The starting design is a 69-residue minibinder that rests a helix and two strands against a DUF695 domain-containing protein from Spirosomataceae. All structures and binding outcomes described here are computed, not measured.

Target: MNESYYPFGQPQIQYRYDFVSISREKEVLKRVLFTLTDTEQVYNLALLDVLPNGDVSDITETKNKDMRVVLATVVRIIVDFLNKNPQVIVLFQGSDEKRQRLYRIVINREIETVLEQFRIFGSIDDEIEPFIANRPYDFFLIIKR

Starting design: MKERRYRVTRRILNEETGEWRVREFTMTAEQLRTFRRLLKVMFGYEFDENGEYGANPDGTQRLEVVELQ

A model of the two together, with the target as the first chain:
């Protein structure tokens, strides 16, 4: 594995993962939720902050450099989810263009480590193709071989 | 809804145990078209002429489709 990442706990519910990230010397509780889409066996991934009151937010407090570690952690969570659910397709995207670019960077750095057991795809205008570095995909898809 | 409906059966071999995991779904025609496209592109499935049977290249994954009355 080529990127630094935060340690993450065992899932509380098979489709939910929580972990703690560090930004500006404070801890931020992050949550990854896998939610079934309109298409069977296709799950959407949402990355959220868990606020002190227990509510969740899709607005992150993490700086860009820490965001790379957060996104690398998300990729490892996806790997764990797919190992436990080898039949499903995971669909994910960044909340903005900057997050999408960071995902492309993280995926490209991890690709050599994970490709023996997983396949990663990108989508542009509903067309799905194998992941190619530096392509501006709308969203990403990943499966276990 | 008066849409055509299909029973879709997906079988996936667990190569460690030798057992097949079977999942059944009911889909509309639109859902089925999307599902087959994803299986073709992402898992490499090939389907027969009518799209009623499909399998990945090594035969460890299979799809059967039956139109419901």
């Amino acid at each position: 594995m080529n990127e630094s990442y935060y340690p993450f706990g065992q899932p509380q519910i098979q489709y939910r993962y929580d972990f703690v990230s560090i930004s500006r010397e404070k801890e931020v509780l992050k949550r990854v939720l896998f939610t079934l889409t309109d298409t069977e066996q296709v799950y959407n991934l949402a990355l959220l902050d868990v606020l002190p009151n227990g509510d969740v937010s899709d607005i992150t407090e993490t700086k860009n450099k820490d965001m790379r570690v957060v996104l690398a952690t998300v990729v490892r969570i996806i790997v764990d989810f797919l190992n436990k659910n080898p039949q499903v397709i995971v669909l994910f995207q960044g909340s903005d263009e900057k997050r999408q670019r960071l995902y492309r960077i993280v995926i490209n750095r991890e690709i050599e480590t994970v490709l023996e057991q997983f396949r990663i795809f990108g989508s542009i205008d509903d067309e799905i193709e194998p992941f190619i570095a530096n392509r501006p995909y709308d969203f990403f898809l990943i499966i276990k071989r | 809804m008066k849409e055509r409906r299909y029973r879709v059966t997906r079988r996936i071999l667990n190569e460690e145990t030798g057992e097949w995991r079977v999942r059944e779904f009911t889909m509309t025609a639109e859902q089925l078209r999307t599902f087959r496209r994803l299986l073709k592109v992402m898992f490499g499935y090939e389907f027969d002429e009518n799209g009623e049977y499909g399998a990945n290249p090594d035969g460890t994954q299979r799809l059967e489709v039956v139109e419901l009355q």

The binder's helix lays L38, V41, M42 and F43 on a hydrophobic patch of target strands formed by I89, F121, I128, L141 and I143. The binder's strands meet polar target loops: R10, I12 and R21 gather around target Q87, while R10, F25 and M27 cover target E40 and Q41. Each round edits the best design so far, called the parent.

## Round 1: G44E

The G44E variant is predicted to be better able to bind the target, and it becomes the parent. The loop glycine makes no lasting contact, whereas glutamate lies against target R119 and forms a salt bridge with it. This charge pairing probably accounts for the gain.

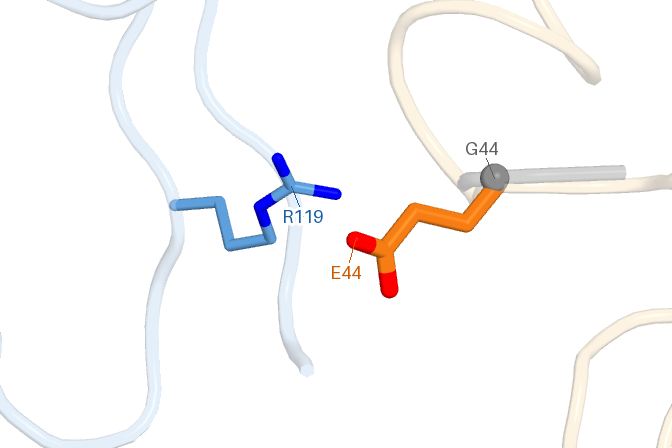
G44E beside target R119, with the old residue in gray, the new in orange and the target in blue. These views use one predicted model apiece and draw its polar contacts as dashes; the discussion ignores those that don't recur across predictions.

## Round 2: M42A and E44G

Given M42A and E44G, the variant is expected to fall far short of the parent in binding. Alanine cannot fill the space methionine occupies among target I89, F121, L141 and I143, and glycine cannot pair with target R119. No reliable pose emerges, and the two effects cannot be separated.

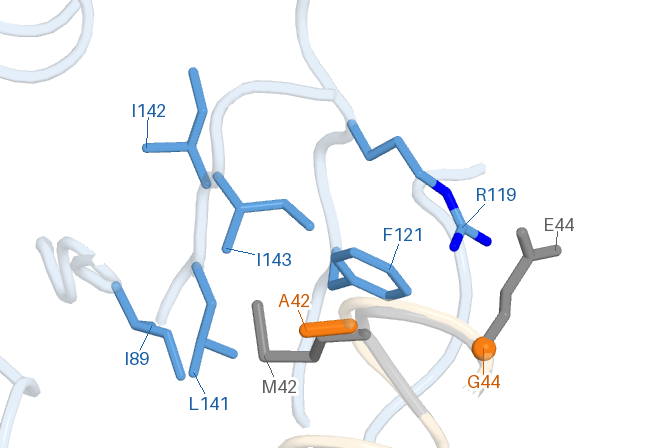
M42A and E44G laid onto the parent's pose, with target I89, R119, F121, L141 and I143.

## Round 3: F25M and E44P

F25M with E44P is a predicted loss for binding. The binder sits differently: its residue 25 leaves target E40 and Q41 for E129 and P130, and proline gives up the salt bridge. Either edit could drive the shift.

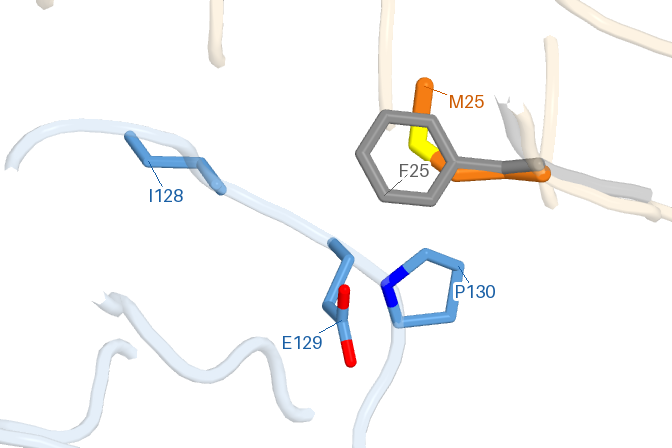
F25M with the old binder laid onto the new pose, near target I128, E129 and P130.

## Round 4: I12Q and L68E

I12Q and L68E are predicted to leave the binder better able to bind, and both are carried forward. Glutamine on the first strand touches target P86 as well as Q87, and binder R10 also settles against Q87. Loop position 68 has no stable contact before or after, but neither edit can be credited alone.

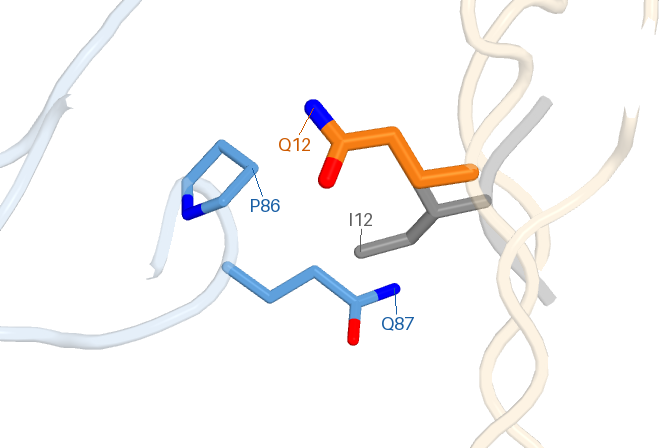
I12Q beside target P86 and Q87.

## Round 5: Q12I and Y53F

With Q12I and Y53F, binding is expected to fall short of the parent's. Isoleucine keeps target Q87 but loses P86. Binder position 53, on the third strand, makes no consistent contact with either side chain, so any effect there is presumably indirect.

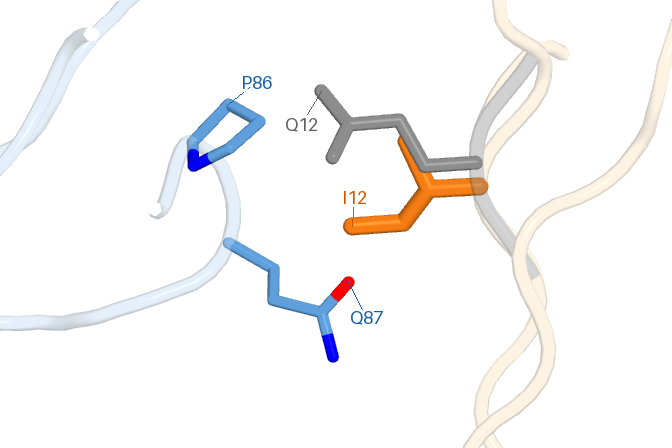
Q12I beside target P86 and Q87.

## Round 6: M42A and R62E

M42A with R62E is a large predicted loss. Alanine retains the backbone hydrogen bond to target R119, but within the hydrophobic patch it reaches only I143. Binder position 62 lies outside the interface, so lost packing is the likelier cause. New contacts with target D38, T39 and V42 do not compensate.

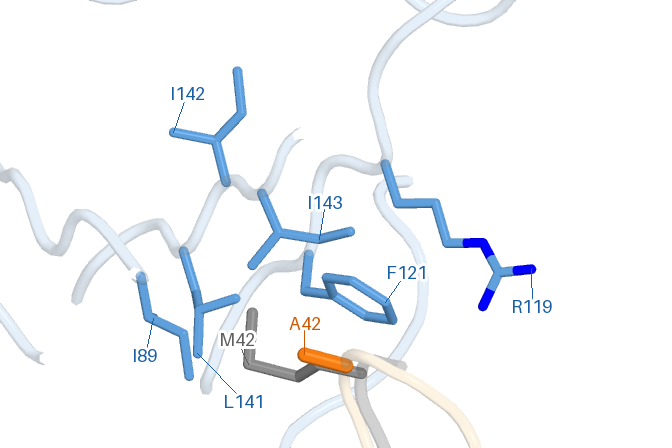
M42A among target I89, R119, F121, L141 and I143.

## Round 7: R11K, F43Y and E44D

The variant carrying R11K, F43Y and E44D is modelled as less able to bind. Lysine, like arginine, only grazes target Q87, and tyrosine still lies on target I89 and I143. The shorter aspartate keeps the salt bridge to target R119 but not the packing, and binder R10 loses its packing against Q87. These small shifts single out no edit.

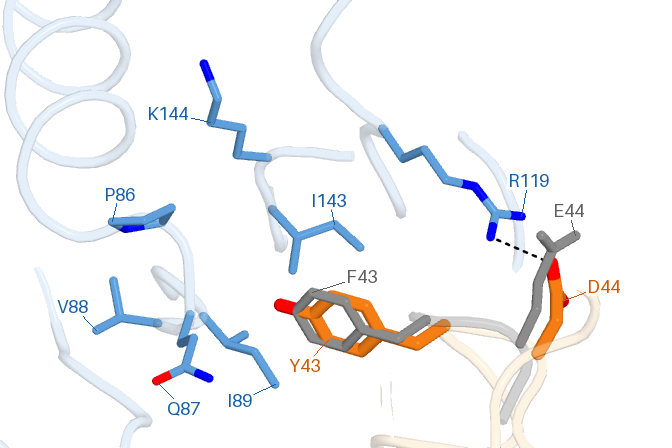
F43Y and E44D near target I89, R119 and I143.

## Round 8: M42L

Given M42L, the variant is expected to equal the parent in binding, and the parent stays. Leucine reaches the same target residues, I89, F121, L141 and I143, and keeps the backbone hydrogen bond to R119. A hydrophobic side chain of similar size seems to serve equally well.

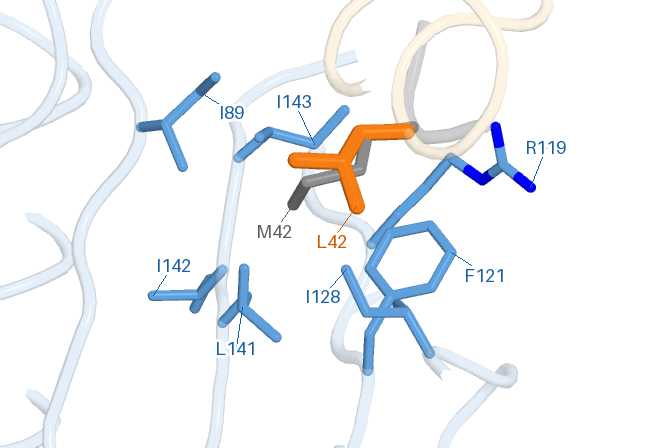
M42L among target I89, R119, F121, L141 and I143.

## Round 9: Q12I, R23Y and M42L

Together, Q12I, R23Y and M42L are a predicted gain for binding and define the new parent. On the second strand, arginine only brushes target Q41 and Q87, whereas tyrosine lies against Q87 and hydrogen-bonds to it. Binder F35 also gains target E40, while I12 loses target P86 and L42 loses target L141. The contacts point toward the tyrosine, although this round does not isolate it.

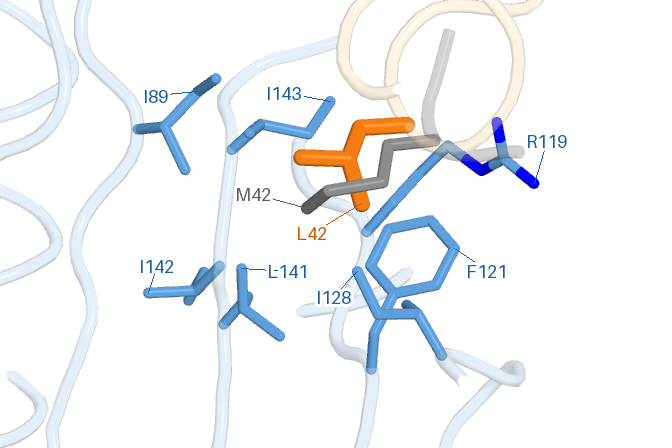
M42L with target I89, R119, F121, L141 and I143.

## Round 10: R10S and E44Y

R10S and E44Y are predicted to leave the binder far less able to bind. Serine loses arginine's hydrogen bonds to target Q41 and the Q87 backbone, and tyrosine loses target R119. The pose changes, with binder S10 just grazing target I128, which suggests that one or both polar links help to orient the binder.

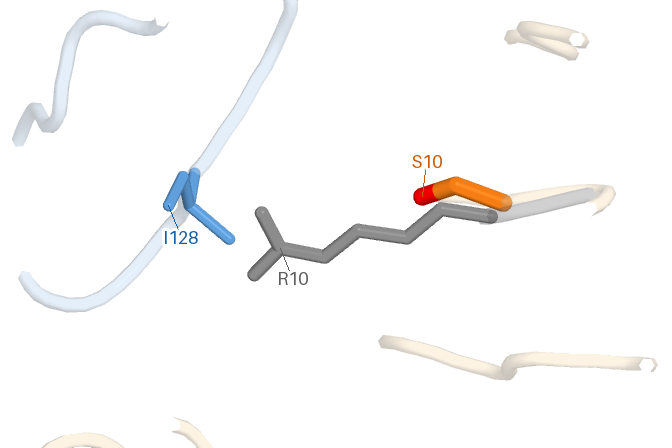
R10S with the old binder laid onto the new pose, near target I128.

## Round 11: F43R

With F43R, binding is expected to match the parent's, and the edit is not kept. Arginine gives up target I89 but stays on I143 and hydrogen-bonds to the backbone of target P86 and K144. Amid other contact shifts, these bonds may offset the lost ring.

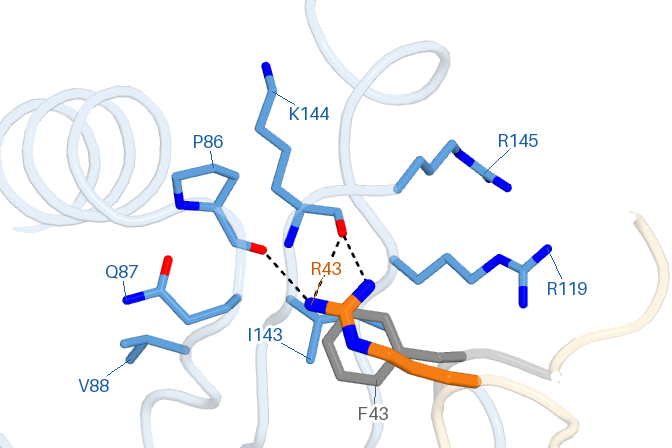
F43R near target P86, I143 and K144.

## Round 12: L42W, F43M and E44Q

The combination of L42W, F43M and E44Q is a large computed loss for binding. The parent's residues cover the hydrophobic patch and target R119, but the variant has no dependable pose, so contacts cannot explain the result. Crowding by tryptophan and removal of the negative charge are both plausible causes.

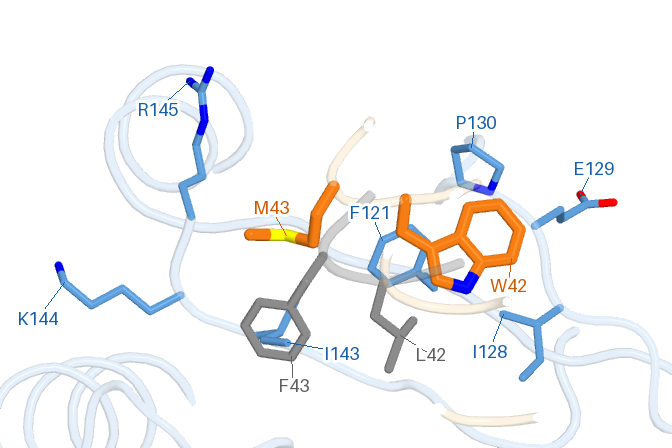
L42W and F43M with target F121, I128 and I143.

## Round 13: F43L

The F43L variant is predicted to be less able to bind. Leucine holds target I143 but misses I89, and the neighbouring binder L42 loses I143. Leucine apparently lacks the ring's reach and has no polar group to compensate.

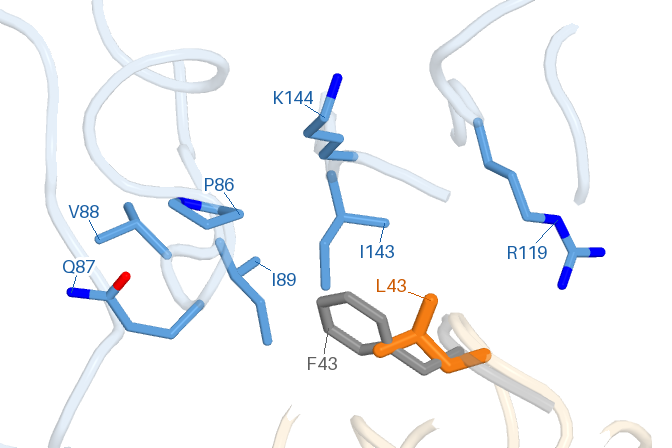
F43L near target I89 and I143.

## Round 14: F25H

Given F25H, the variant is expected to bind about as well as the parent, which is retained. Phenylalanine rests on target E40 and Q41, while histidine rests on E40 and hydrogen-bonds to both. Binder F35 loses its contact with E40. At this polar loop, hydrogen bonding seems a fair exchange for packing.

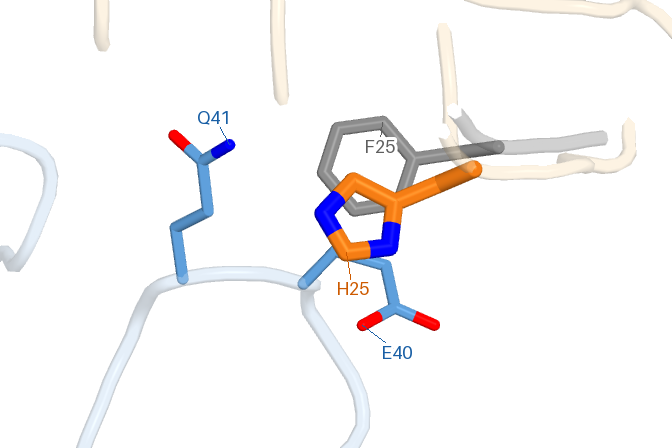
F25H beside target E40 and Q41.

## Round 15: F43I

F43I is a predicted loss for binding. Like leucine, isoleucine keeps target I143 and loses I89, and binder E44 no longer lies against target R119. Hydrophobicity alone appears insufficient at this helix position.

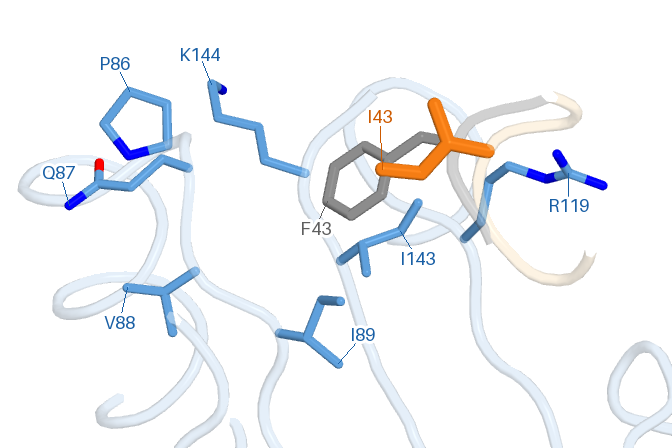
F43I near target I89, R119 and I143.

## Round 16: F25K and L42V

F25K and L42V are modelled as leaving the binder less able to bind. Lysine keeps target E40 but loses Q41. Valine still touches target I89, F121 and I143, but the backbone hydrogen bond to R119 disappears, perhaps because a β-branched residue suits the helix poorly. Either edit may be responsible.

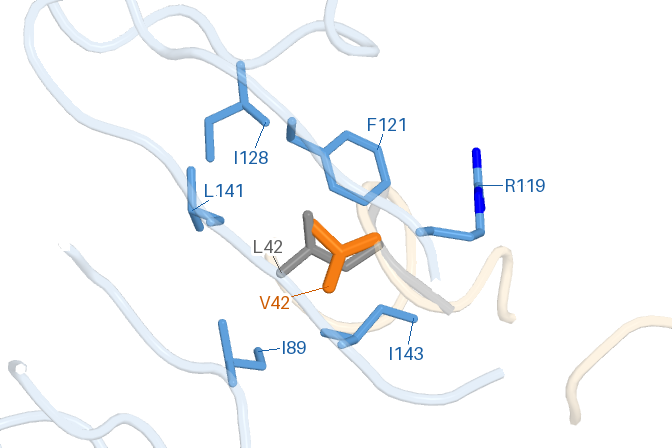
L42V among target I89, R119, F121 and I143.

## Round 17: Y23R

With Y23R, the variant is expected to fall far short of the parent in binding. Arginine only skims target Q41 and Q87, forfeiting tyrosine's hydrogen bond and packing, and binder F35 loses target E40. This single reversal supports tyrosine as the source of the gain in round 9.

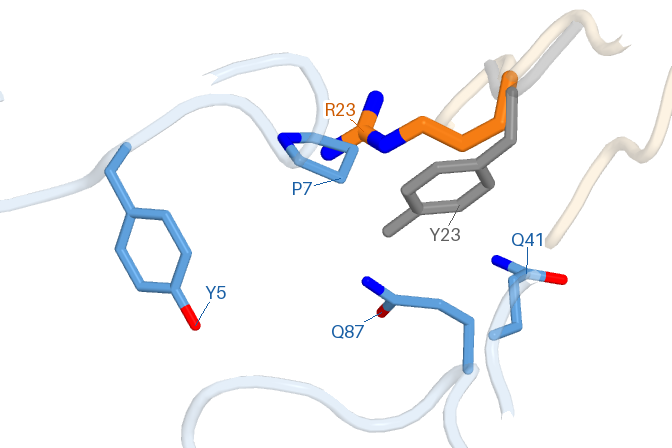
Y23R near target Y5, P7, Q41 and Q87.

## Round 18: R37Q and E44D

R37Q with E44D is predicted to be binding-neutral, and the parent stays. Glutamine drops the helix's hydrogen bond to the backbone of target D126, while aspartate keeps the salt bridge to target R119 without the packing. Charge thus seems to matter more than length at binder position 44.

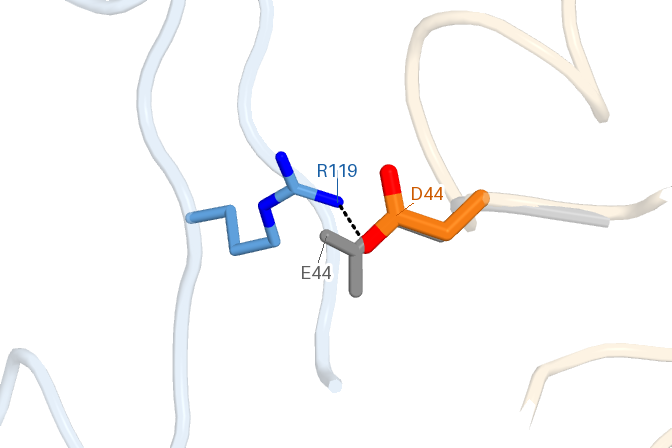
E44D beside target R119.

## Round 19: Y23R, F25L and T26S

The variant with Y23R, F25L and T26S is predicted to be far less able to bind. Leucine preserves contact with target E40 and Q41, and serine merely brushes E40. Arginine again loses tyrosine's hold on target Q87, which, judging from round 17, could suffice to explain the drop.

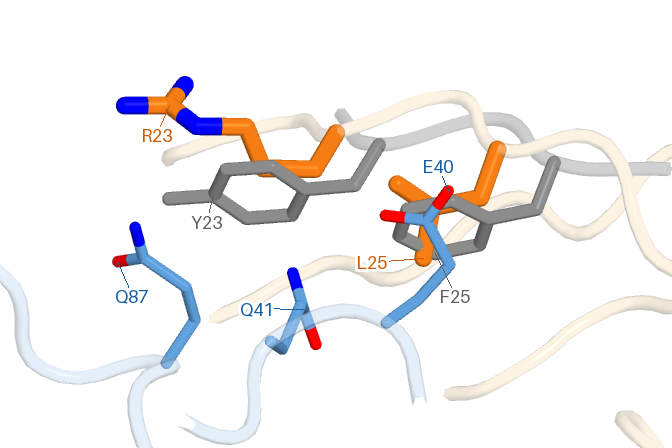
F25L and Y23R with target E40, Q41 and Q87.

## The final design and what the predictions favor

The best design is the variant from round 9. It differs from the start by R23Y, M42L, G44E and L68E, has a confidently modelled interface, and is predicted to bind far better.

Final design: MKERRYRVTRRILNEETGEWRVYEFTMTAEQLRTFRRLLKVLFEYEFDENGEYGANPDGTQRLEVVEEQ

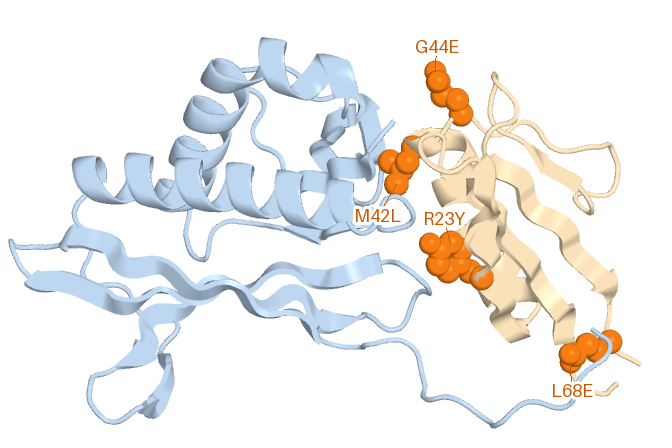
The final complex, with the target in pale blue, the binder in pale orange and side chains that differ from the start as orange spheres.

The predictions favor a binder that covers the target's hydrophobic patch and secures it with polar contacts. Binder position 42 suits leucine or methionine against target I89, F121 and I143. Variants with alanine, valine or tryptophan there all fare worse, though always alongside other edits. Position 43 suits phenylalanine, which spans target I89 and I143, or arginine, which bonds to the target backbone instead. Leucine and isoleucine are best avoided there.

Around the patch, the predictions most clearly favor tyrosine over arginine at binder position 23, facing target Q87, and an acidic residue at 44, facing target R119. Position 25 accepts phenylalanine or histidine against target E40 and Q41. Binder R10 appears worth keeping for its hydrogen bonds, although it is never changed alone. Removing the charge at 44 is best avoided, since every variant that does so is predicted to bind less well.